Engineer: Which surface does the binder cover? The target is the UPF0102 protein HY3_06395 from Alphaproteobacteria, possibly just one domain of it, and the design is an 89-residue minibinder.

Target sequence: MAEGRSTGARGPSPKRKAAEQRGRKGETLAAWSLRLKGYRILAQRVRTPVGEIDLIAEKSGTIIFVEVKARAGRLAALNAVTPHAWARIARAADYWMARRPHYSDHGWRYDLIAITPARWPEHIRDAWRPGMF

Starting binder: EEENEEDNRKLLEVFKKFIEKYRPYFSEKTLEKLEKYMKNFEKNIENGDEDLQGVYLAAKEGLEDIAGISDEEFQNRLAAIALAYLASQ

The predicted pose of the binder on its target:
């Protein structure tokens, strides 16, 4: 007879905790790489009602909204962020900036940081723009 | 503010480990320059005037002087130290 009962665990398994820690370390390394380039980190792991942003940073009158992707290589990281995902990030950026009018004269840019095993983060500037055809 | 200072202290430790690893290979001049930038970085952590780029460039120049390494190779060596430090936390 079929046994429909499941004893599967939900919540923090050892594998899920390890993956979460790798993600946090990748975001930390990404933030460090930006700071070493002269960026000021304005916020990390930003949650809004309309989406999330991994990092927000500023340098020379430009604010960057950064997605951090841990993948096997650069191309895989670039492909991992769909146009739909970028649109969500852009909505979250609009929400965040709407509450900070003192940044109204700053430029905006959407960047990607690719984290690959055992390598320094790769900062891909201008990875996406609103209104791309 | 406190989060940024804590993060800066971690970065200070990463660069201390970098210097310790490569100290046997550095000239006295290179070590003196690196220690100067490290002192300035540490001095300015609390007031937010730290010069992280200066420390990074001094470390990169130090390895270029002794090994002729590329930017990518320097970054990979720094990544190894940073990742090992983060794994120990």
């Amino acid at each position: 007879m079929a046994e429909g009962r499941s004893t599967g665990a939900r919540g923090p398994s050892p594998k899920r905790k390890a993956a979460e820690q790798r993600g946090r370390k990748g975001e930390t390394l990404a933030a460090w790489s930006l700071r070493l380039k002269g960026y000021r980190i304005l916020a990390q792991r930003v949650r809004t009602p309309v989406g999330e942003i991994d990092l927000i940073a500023e340098k020379s009158g430009t604010i960057i909204f950064v997605e951090v992707k841990a993948r096997a290589g650069r191309l895989a990281a670039l492909n991992a962020v769909t146009p739909h995902a970028w649109a969500r990030i852009a909505r979250a950026a609009d929400y965040w900036m709407a509450r900070r009018p003192h940044y109204s004269d700053h430029g905006w840019r959407y960047d990607l940081i690719a984290i690959t095993p055992a390598r320094w983060p790769e900062h891909i500037r201008d990875a996406w723009r609103p209104g791309m055809f | 503010e406190e989060e940024n200072e804590e993060d800066n202290r971690k970065l200070l430790e990463v660069f201390k480990k970098f210097i310790e690893k490569y100290r046997p290979y550095f000239s006295e001049k290179t070590l003196e320059k690196l220690e100067k930038y490290m002192k300035n970085f540490e001095k300015n952590i609390e007031n937010g005037d730290e010069d992280l780029q200066g420390v990074y460039l001094a470390a990169k120049e130090g390895l270029e002087d002794i090994a002729g390494i590329s930017d990518e190779e320097f970054q990979n060596r720094l990544a190894a130290i940073a990742l090992a430090y983060l794994a120990s936390q």

Analyst: It covers a helical face of the target carrying Leu29, Trp32, Arg35 and Leu36, plus a nearby loop with Ala118, Arg119 and Trp120. The binder meets them with its first, third and fourth helices. All structures and binding changes here are computed, and none is measured. Each step makes swaps in the reference, the best binder so far.

Engineer: The first step is Lys10Val + Tyr56Met + Tyr85Trp. How does it fare?

Analyst: It comes out far behind in the prediction. In the starting binder, Lys10 and Tyr85 lie against the target's Trp32, and Tyr56 against its Leu36. The variant has no reliable placement on the target, and the blame cannot be divided among the swaps.

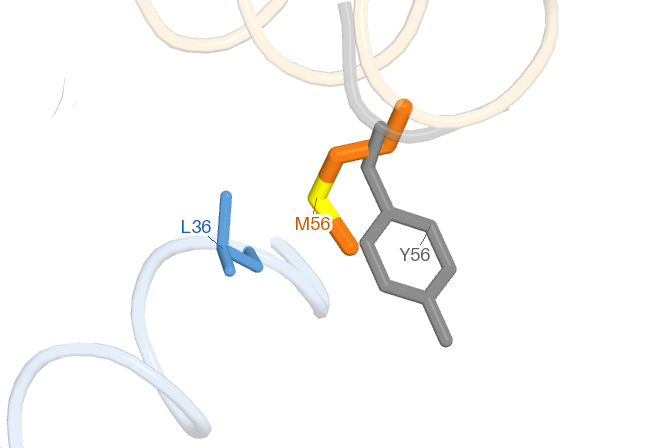
Tyr56Met overlaid on the earlier pose beside target Leu36, with the old side chain gray, the new one orange and target residues blue. These views use one predicted model apiece and draw its polar contacts as dashes; the description keeps to bonds found in a majority of the models.

Engineer: What about Phe15Lys?

Analyst: Computed binding goes down sharply. Phe15, on the first helix, rests on the target's Leu36, and with lysine there no dependable complex emerges. A charged side chain is probably a poor substitute for a ring covering a hydrophobic neighbor.

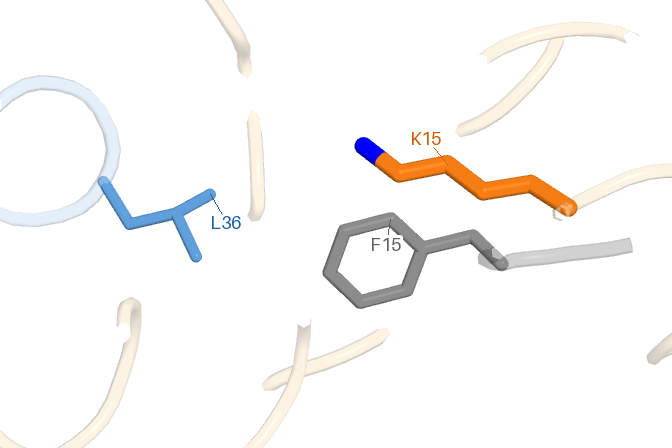
Phe15Lys overlaid on the earlier pose, with target Leu36.

Engineer: And Leu11Lys, one turn earlier on that helix?

Analyst: That is predicted to be very damaging. Leu11 sits against the target's Trp32, whereas the lysine variant finds no clear way to dock. Burying a charge is costly, and the target's nearby Arg35 may repel it too.

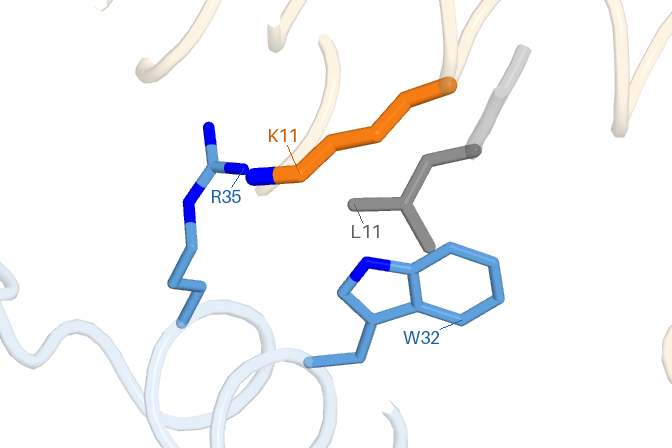
Leu11Lys overlaid on the earlier pose, with target Trp32 and Arg35.

Engineer: What does Glu72Tyr do on the fourth helix?

Analyst: It is predicted to be tolerated, with essentially no change. Glu72 forms a salt bridge with the target's Arg119, while tyrosine hydrogen-bonds to that arginine and lies along it. The binder's Ala82 also loses touch with target Trp32. The charge pair seems replaceable, but the starting design remains the reference.

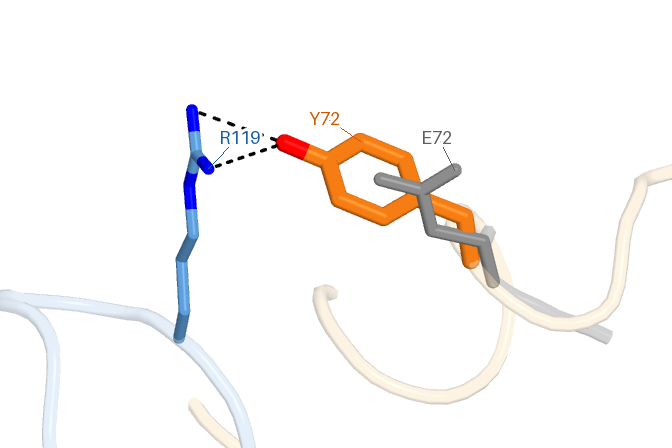
Glu72Tyr with target Arg119.

Engineer: How about Leu78Val?

Analyst: It is a poorer predicted binder. Valine still touches the target's Trp120, as leucine does, but binder Glu50, Leu83 and Leu86 lose their contacts with target Arg35, Ala118 and Lys25, respectively. The shorter, branched side chain may seat the helix less well.

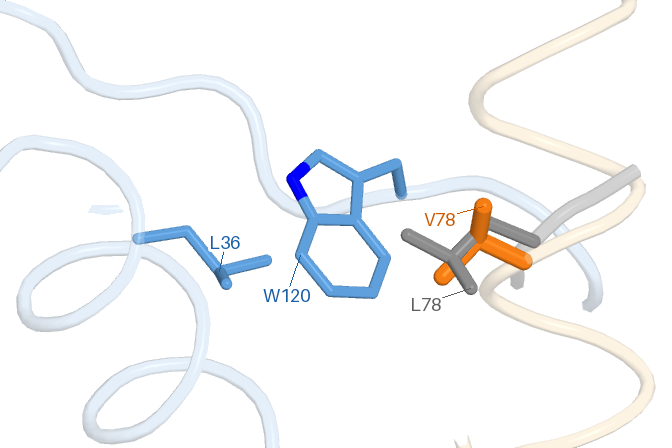
Leu78Val with target Leu36 and Trp120.

Engineer: And Leu78Ala at the same position?

Analyst: It is computed to be strongly unfavorable. The leucine that meets the target's Trp120 shrinks to a methyl group, and the placement becomes uncertain. Since the penalty grows from valine to alanine, this position appears to need leucine's bulk and reach.

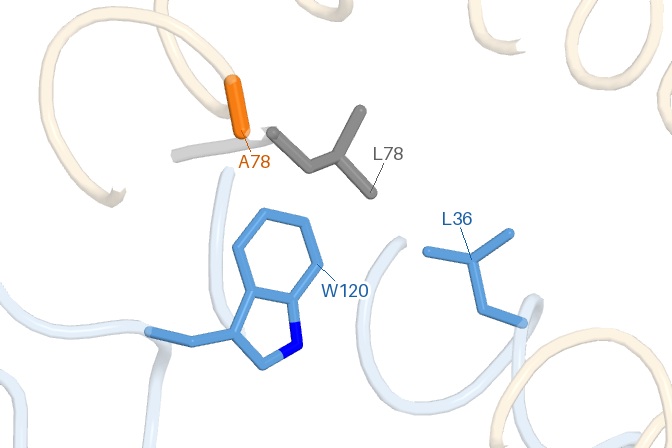
Leu78Ala with target Leu36 and Trp120.

Engineer: What happens next door with Ala79Leu?

Analyst: Computed binding goes up, and this becomes the reference. Ala79 touches the target's Arg119 and Trp120. Leucine keeps those and extends to its Leu29 and Ala118, plausibly filling hydrophobic space between helix and loop.

Other contacts rearrange. The binder's Asn4 and Asp7 now lean on target Arg35, and Asn4 hydrogen-bonds to the backbone of target Ile41. Binder Asn8 and Glu50 give up their polar links to Arg35, and Leu83 leaves the target's Leu29.

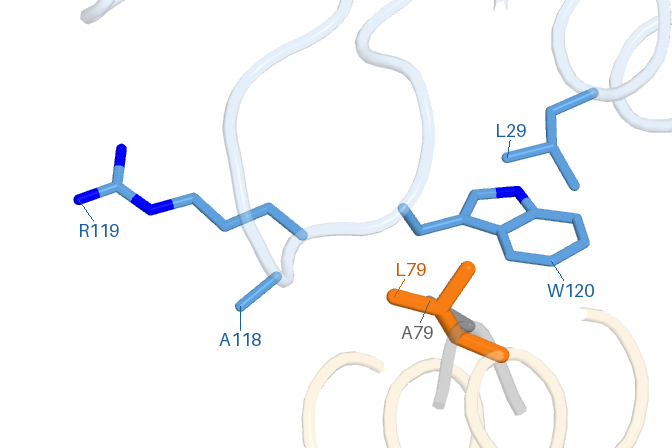
Ala79Leu with target Leu29, Ala118, Arg119 and Trp120.

Engineer: With Leu79 in place, what comes of Gln53Tyr + Tyr56Lys + Leu78Val?

Analyst: It is a much poorer predicted binder, with no trustworthy docked arrangement. In the reference, Gln53 lies over the target's Leu36, Lys37 and Gly38, Tyr56 also touches Leu36, and Leu78 meets target Trp120. Leu78Val is already unfavorable alone, and a charge at 56 may suit this greasy patch badly, but their shares are unknown.

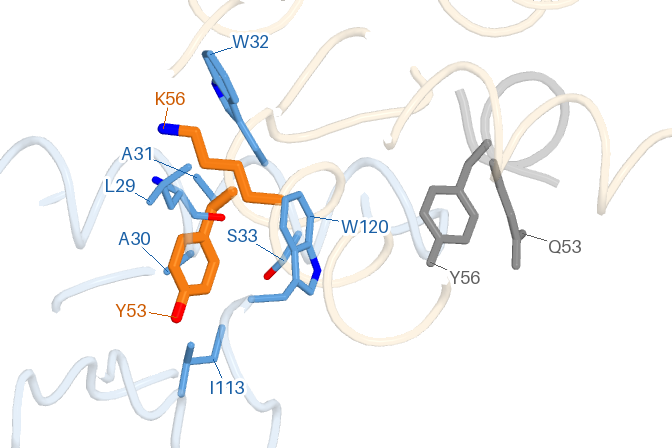
Gln53Tyr and Tyr56Lys overlaid on the earlier pose, with target residues including Leu29, Trp32 and Trp120.

Engineer: How does Leu11Lys do in this reference?

Analyst: Again it falls far behind in the prediction. Leu11 now touches the target's Arg35 as well as Trp32, and lysine leaves the docking unresolved. The same result in both backgrounds supports a need for a nonpolar side chain here.

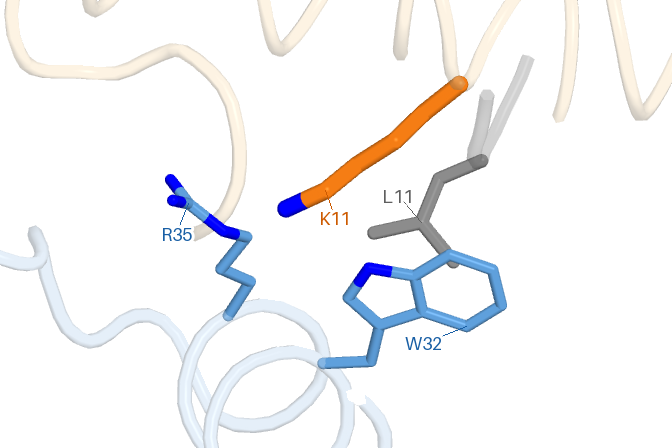
Leu11Lys overlaid on the earlier pose, beside target Trp32 and Arg35.

Engineer: What about Asn4Val + Asp7Asn + Leu52Glu?

Analyst: Computed binding drops steeply. Valine loses Asn4's hydrogen bonds to the target's Arg35 and Ile41 backbone. Asn7 trades the salt bridge with Arg35 for a hydrogen bond to target Gln44. Glu52 makes its own salt bridge with Arg35 but gives up leucine's contact with target Leu36. The new polar contacts, including one from binder Asn8 to Arg35, apparently do not cover the combined losses.

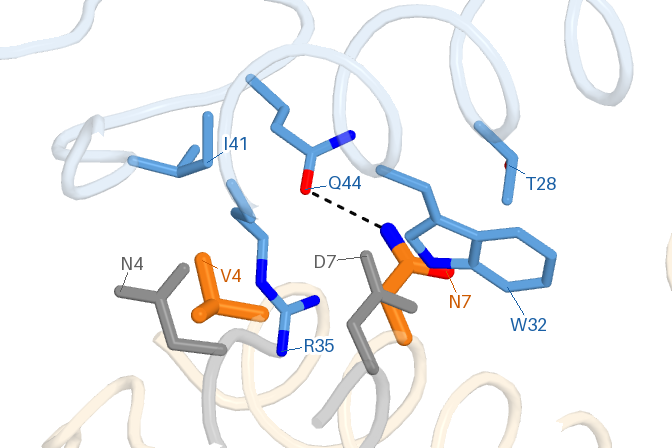
Asp7Asn and Asn4Val with target residues including Trp32, Arg35, Ile41 and Gln44.

Engineer: And Glu3Tyr + Tyr56Phe?

Analyst: The pair is computed to be very unfavorable. Glu3 only grazes the target's Arg35, Tyr3 only grazes its Gln44, and Phe56 keeps tyrosine's contact with target Leu36, so the local changes explain little. Elsewhere, binder Asn8 and Asp49 engage Arg35, while Asn4 loses its hydrogen bonds to that arginine and to target Ile41. That loss may matter, though I cannot assign it to either swap.

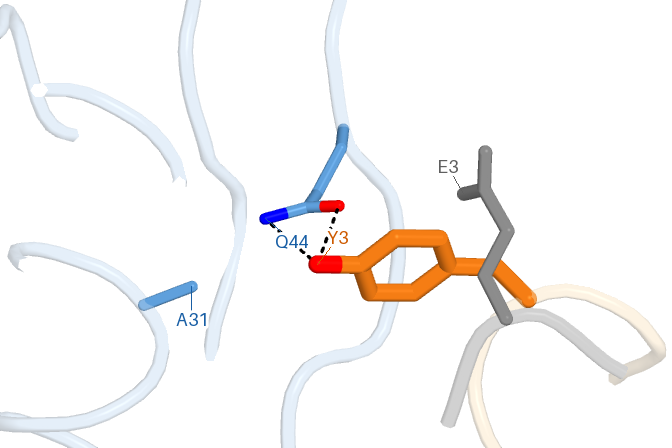
Glu3Tyr with target Ala31 and Gln44.

Engineer: What does Leu86Tyr do near the end of the fourth helix?

Analyst: It is predicted to be severely damaging. Leu86 nestles among the target's Thr28, Leu29 and Trp32, while tyrosine contacts its Lys25 instead. The long, rigid ring probably does not fit the leucine's niche. The binder's Asn4 also loses its hold, despite new polar contacts elsewhere.

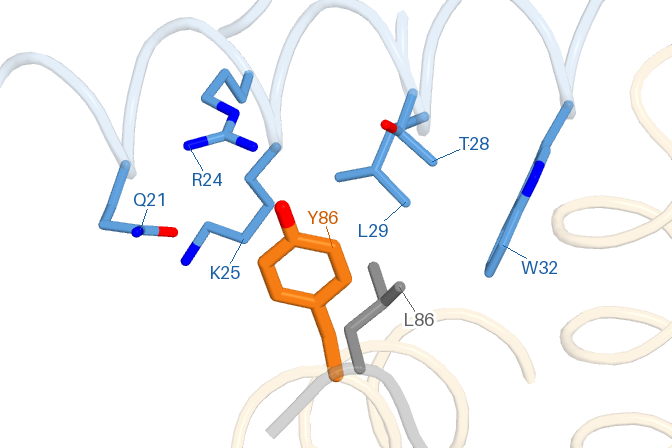
Leu86Tyr with target residues including Lys25, Thr28, Leu29 and Trp32.

Engineer: How about Phe15Tyr + Gln75Ile + Leu79Phe?

Analyst: That comes out far behind in the prediction, and the binder shifts on the target. Tyr15 stays on target Leu36 and adds a hydrogen bond to its backbone, but Ile75 loses glutamine's contact with target Trp120. Phe79 keeps Trp120, yet leaves the target's Leu29, Ala118 and Arg119 for its Ser33, Leu36 and Lys37. The ring may be too bulky for the original space, although this step does not isolate it.

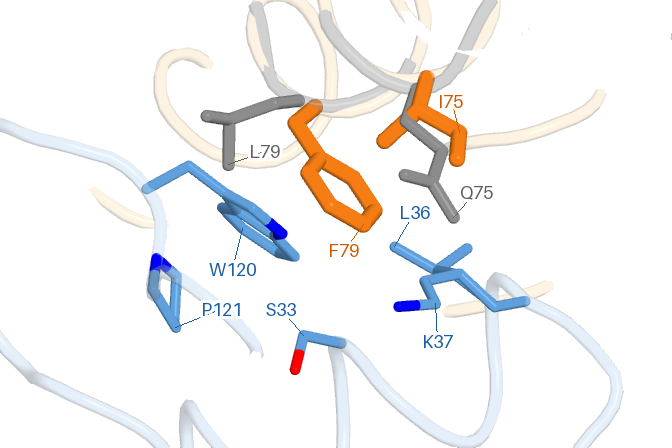
Leu79Phe and Gln75Ile, with the old binder overlaid on the new pose, near target Ser33, Leu36, Lys37 and Trp120.

Engineer: What is the result of Leu11Ala + Gln75Asn + Leu86Ile?

Analyst: A far poorer predicted binder, whose position on the target is unsettled. The swaps shorten Leu11 at the target's Trp32 and Arg35, shorten Gln75 at its Trp120, and move Leu86's branch point beside its Thr28, Leu29 and Trp32. Any of these could loosen the fit.

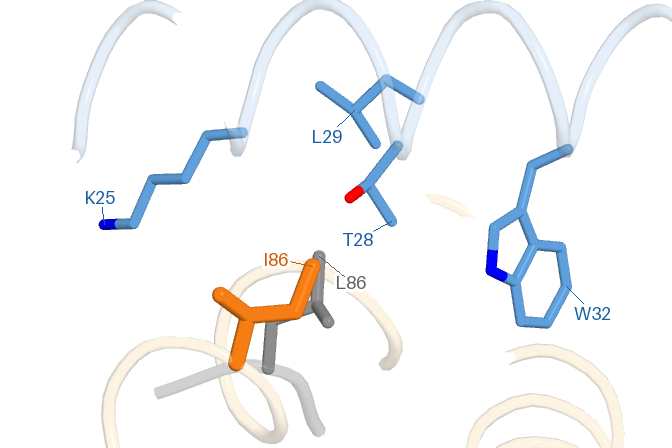
Leu86Ile with target Lys25, Thr28, Leu29 and Trp32.

Engineer: And Glu3Arg + Asp7Lys + Leu11Ser?

Analyst: Computed binding falls a long way, and no credible complex is found. Positive charges replace acids near the target's Arg35, including its salt-bridge partner Asp7, while serine removes leucine's cover from target Trp32. Repulsion and lost hydrophobic contact are both plausible causes.

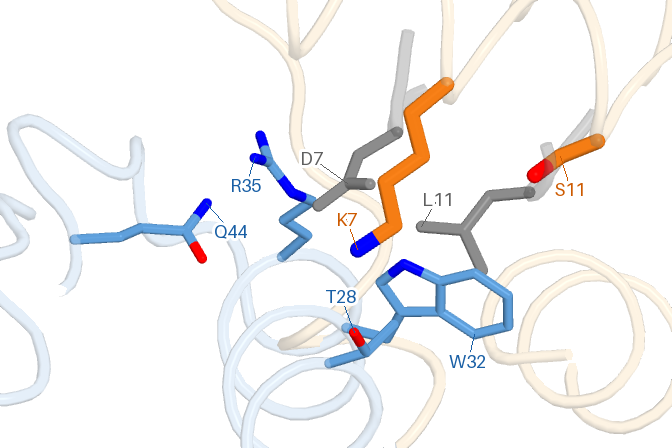
Asp7Lys and Leu11Ser overlaid on the earlier pose, with target Thr28, Trp32, Arg35 and Gln44.

Engineer: What about Asp7Gln + Ala82Val?

Analyst: This is predicted to be advantageous, and both swaps enter the reference. Gln7 gives up the salt bridge with the target's Arg35 but still lies against it, and hydrogen-bonds to target Trp32. Val82 touches Trp32 as alanine does, with more nonpolar surface, and binder Tyr85 regains contact with that ring. A closer fit around the tryptophan may outweigh the lost charge pair, though neither swap is tested alone.

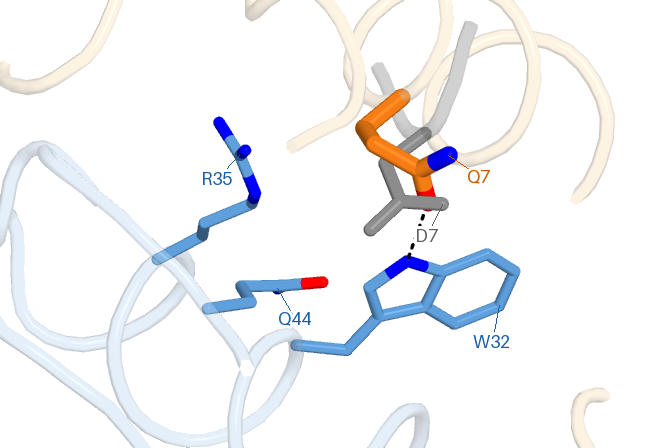
Asp7Gln with target Trp32, Arg35 and Gln44.

Engineer: How does Asp49Glu + Gln53Phe + Arg77Asp compare?

Analyst: It is computed to be highly unfavorable. Asp49, in a binder loop, touches the target's Arg40, which Glu49 does not, and position 77 has no lasting target contact either way. Gln53 rests on target Lys37 and Gly38 and hydrogen-bonds to Lys37's backbone. Phe53 instead makes a backbone-to-backbone hydrogen bond with target Leu36, and binder Tyr56 loses that leucine. I suspect the change at 53, but cannot exclude the others.

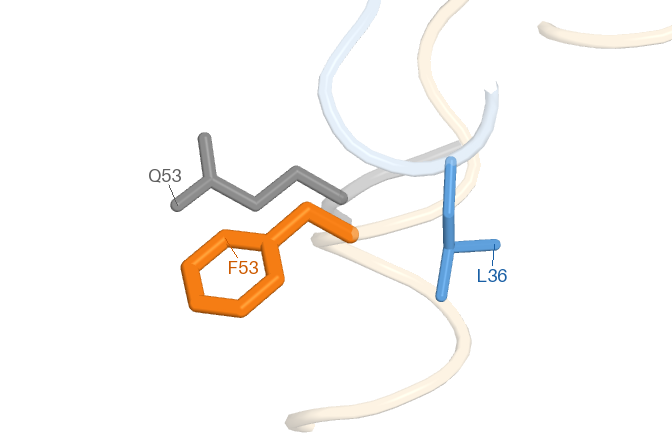
Gln53Phe, with the old binder overlaid on the new pose, beside target Leu36.

Engineer: And Asp49Glu + Val82Met + Ala87Asp?

Analyst: It comes out ahead in the prediction, and all three swaps carry forward. Where Val82 touches only the target's Trp32, the long, flexible methionine also reaches its Leu29 and Trp120. Ala87 merely brushes target Lys25, whereas aspartate forms a salt bridge with it. Binder Gln53, Tyr56 and Leu86 gain contacts with target Leu36, Trp120 and Thr28, respectively.

Glu49 again loses the target's Arg40, so fuller packing and the new charge pair are the likelier reasons, without separate credit for either. The result also suggests that Asp49Glu alone does not explain the previous step.

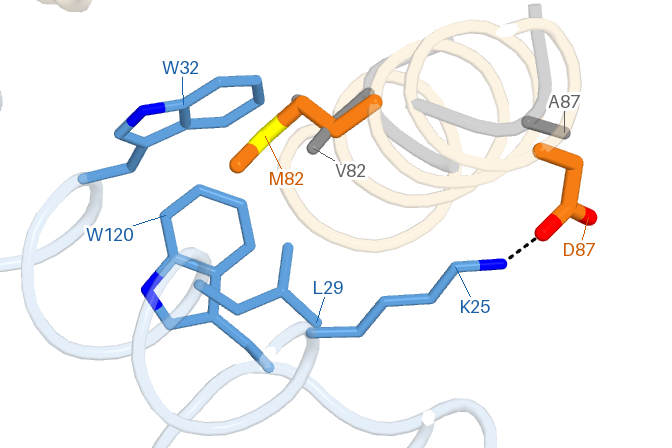
Val82Met and Ala87Asp with target Lys25, Leu29, Trp32 and Trp120.

Engineer: What does Asn4Val do by itself?

Analyst: Computed binding goes down, so the reference stays. Asn4 hydrogen-bonds to the target's Arg35 and the backbone of its Ile41. Valine has no polar group for this and only skims them. Binder Gln7 and Leu11 also slip off Arg35, and Gln53 off target Leu36, suggesting that the asparagine helps anchor this edge.

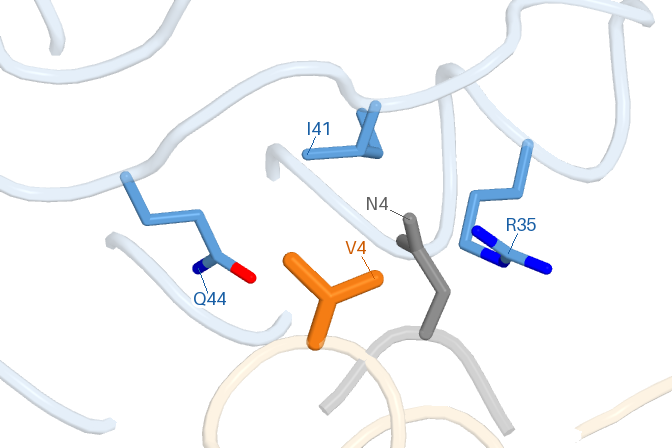
Asn4Val with target Arg35, Ile41 and Gln44.

Engineer: Which design is best overall?

Analyst: The one carrying Asp7Gln + Asp49Glu + Ala79Leu + Ala82Met + Ala87Asp relative to the start. It is a far better predicted binder, with a confidently modelled interface.

Final binder: EEENEEQNRKLLEVFKKFIEKYRPYFSEKTLEKLEKYMKNFEKNIENGEEDLQGVYLAAKEGLEDIAGISDEEFQNRLLAIMLAYLDSQ

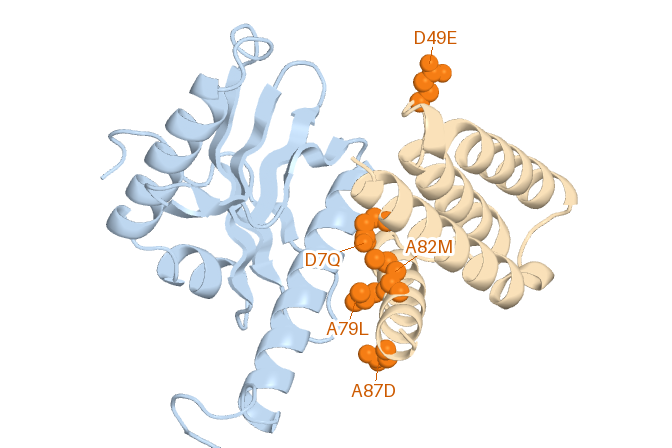
The whole final complex, with the target pale blue, the binder pale orange and side chains that differ from the start as orange spheres.

Engineer: So what does this target want from a binder?

Analyst: The predictions favor well-fitted hydrophobic side chains over the target's Leu29, Trp32, Leu36 and Trp120. On the binder's first helix, that means Leu11 and Phe15. On the fourth, it means leucines at 78, 79 and 86, with Met82 reaching between the tryptophans. Binder Leu52, Gln53 and Tyr56 complete the cover around target Leu36, although they are only changed in combinations.

At the rim, the predictions favor matched polar groups, most clearly binder Asn4 at the target's Arg35 and Ile41 backbone. Binder Gln7 at target Trp32 and Asp87 at target Lys25 also belong to favorable combinations.

They argue against lysine at binder position 11 or 15, a smaller side chain at 78, tyrosine at 86 and valine at 4. A new salt bridge or hydrogen bond is not enough to expect tighter binding if it comes with lost packing.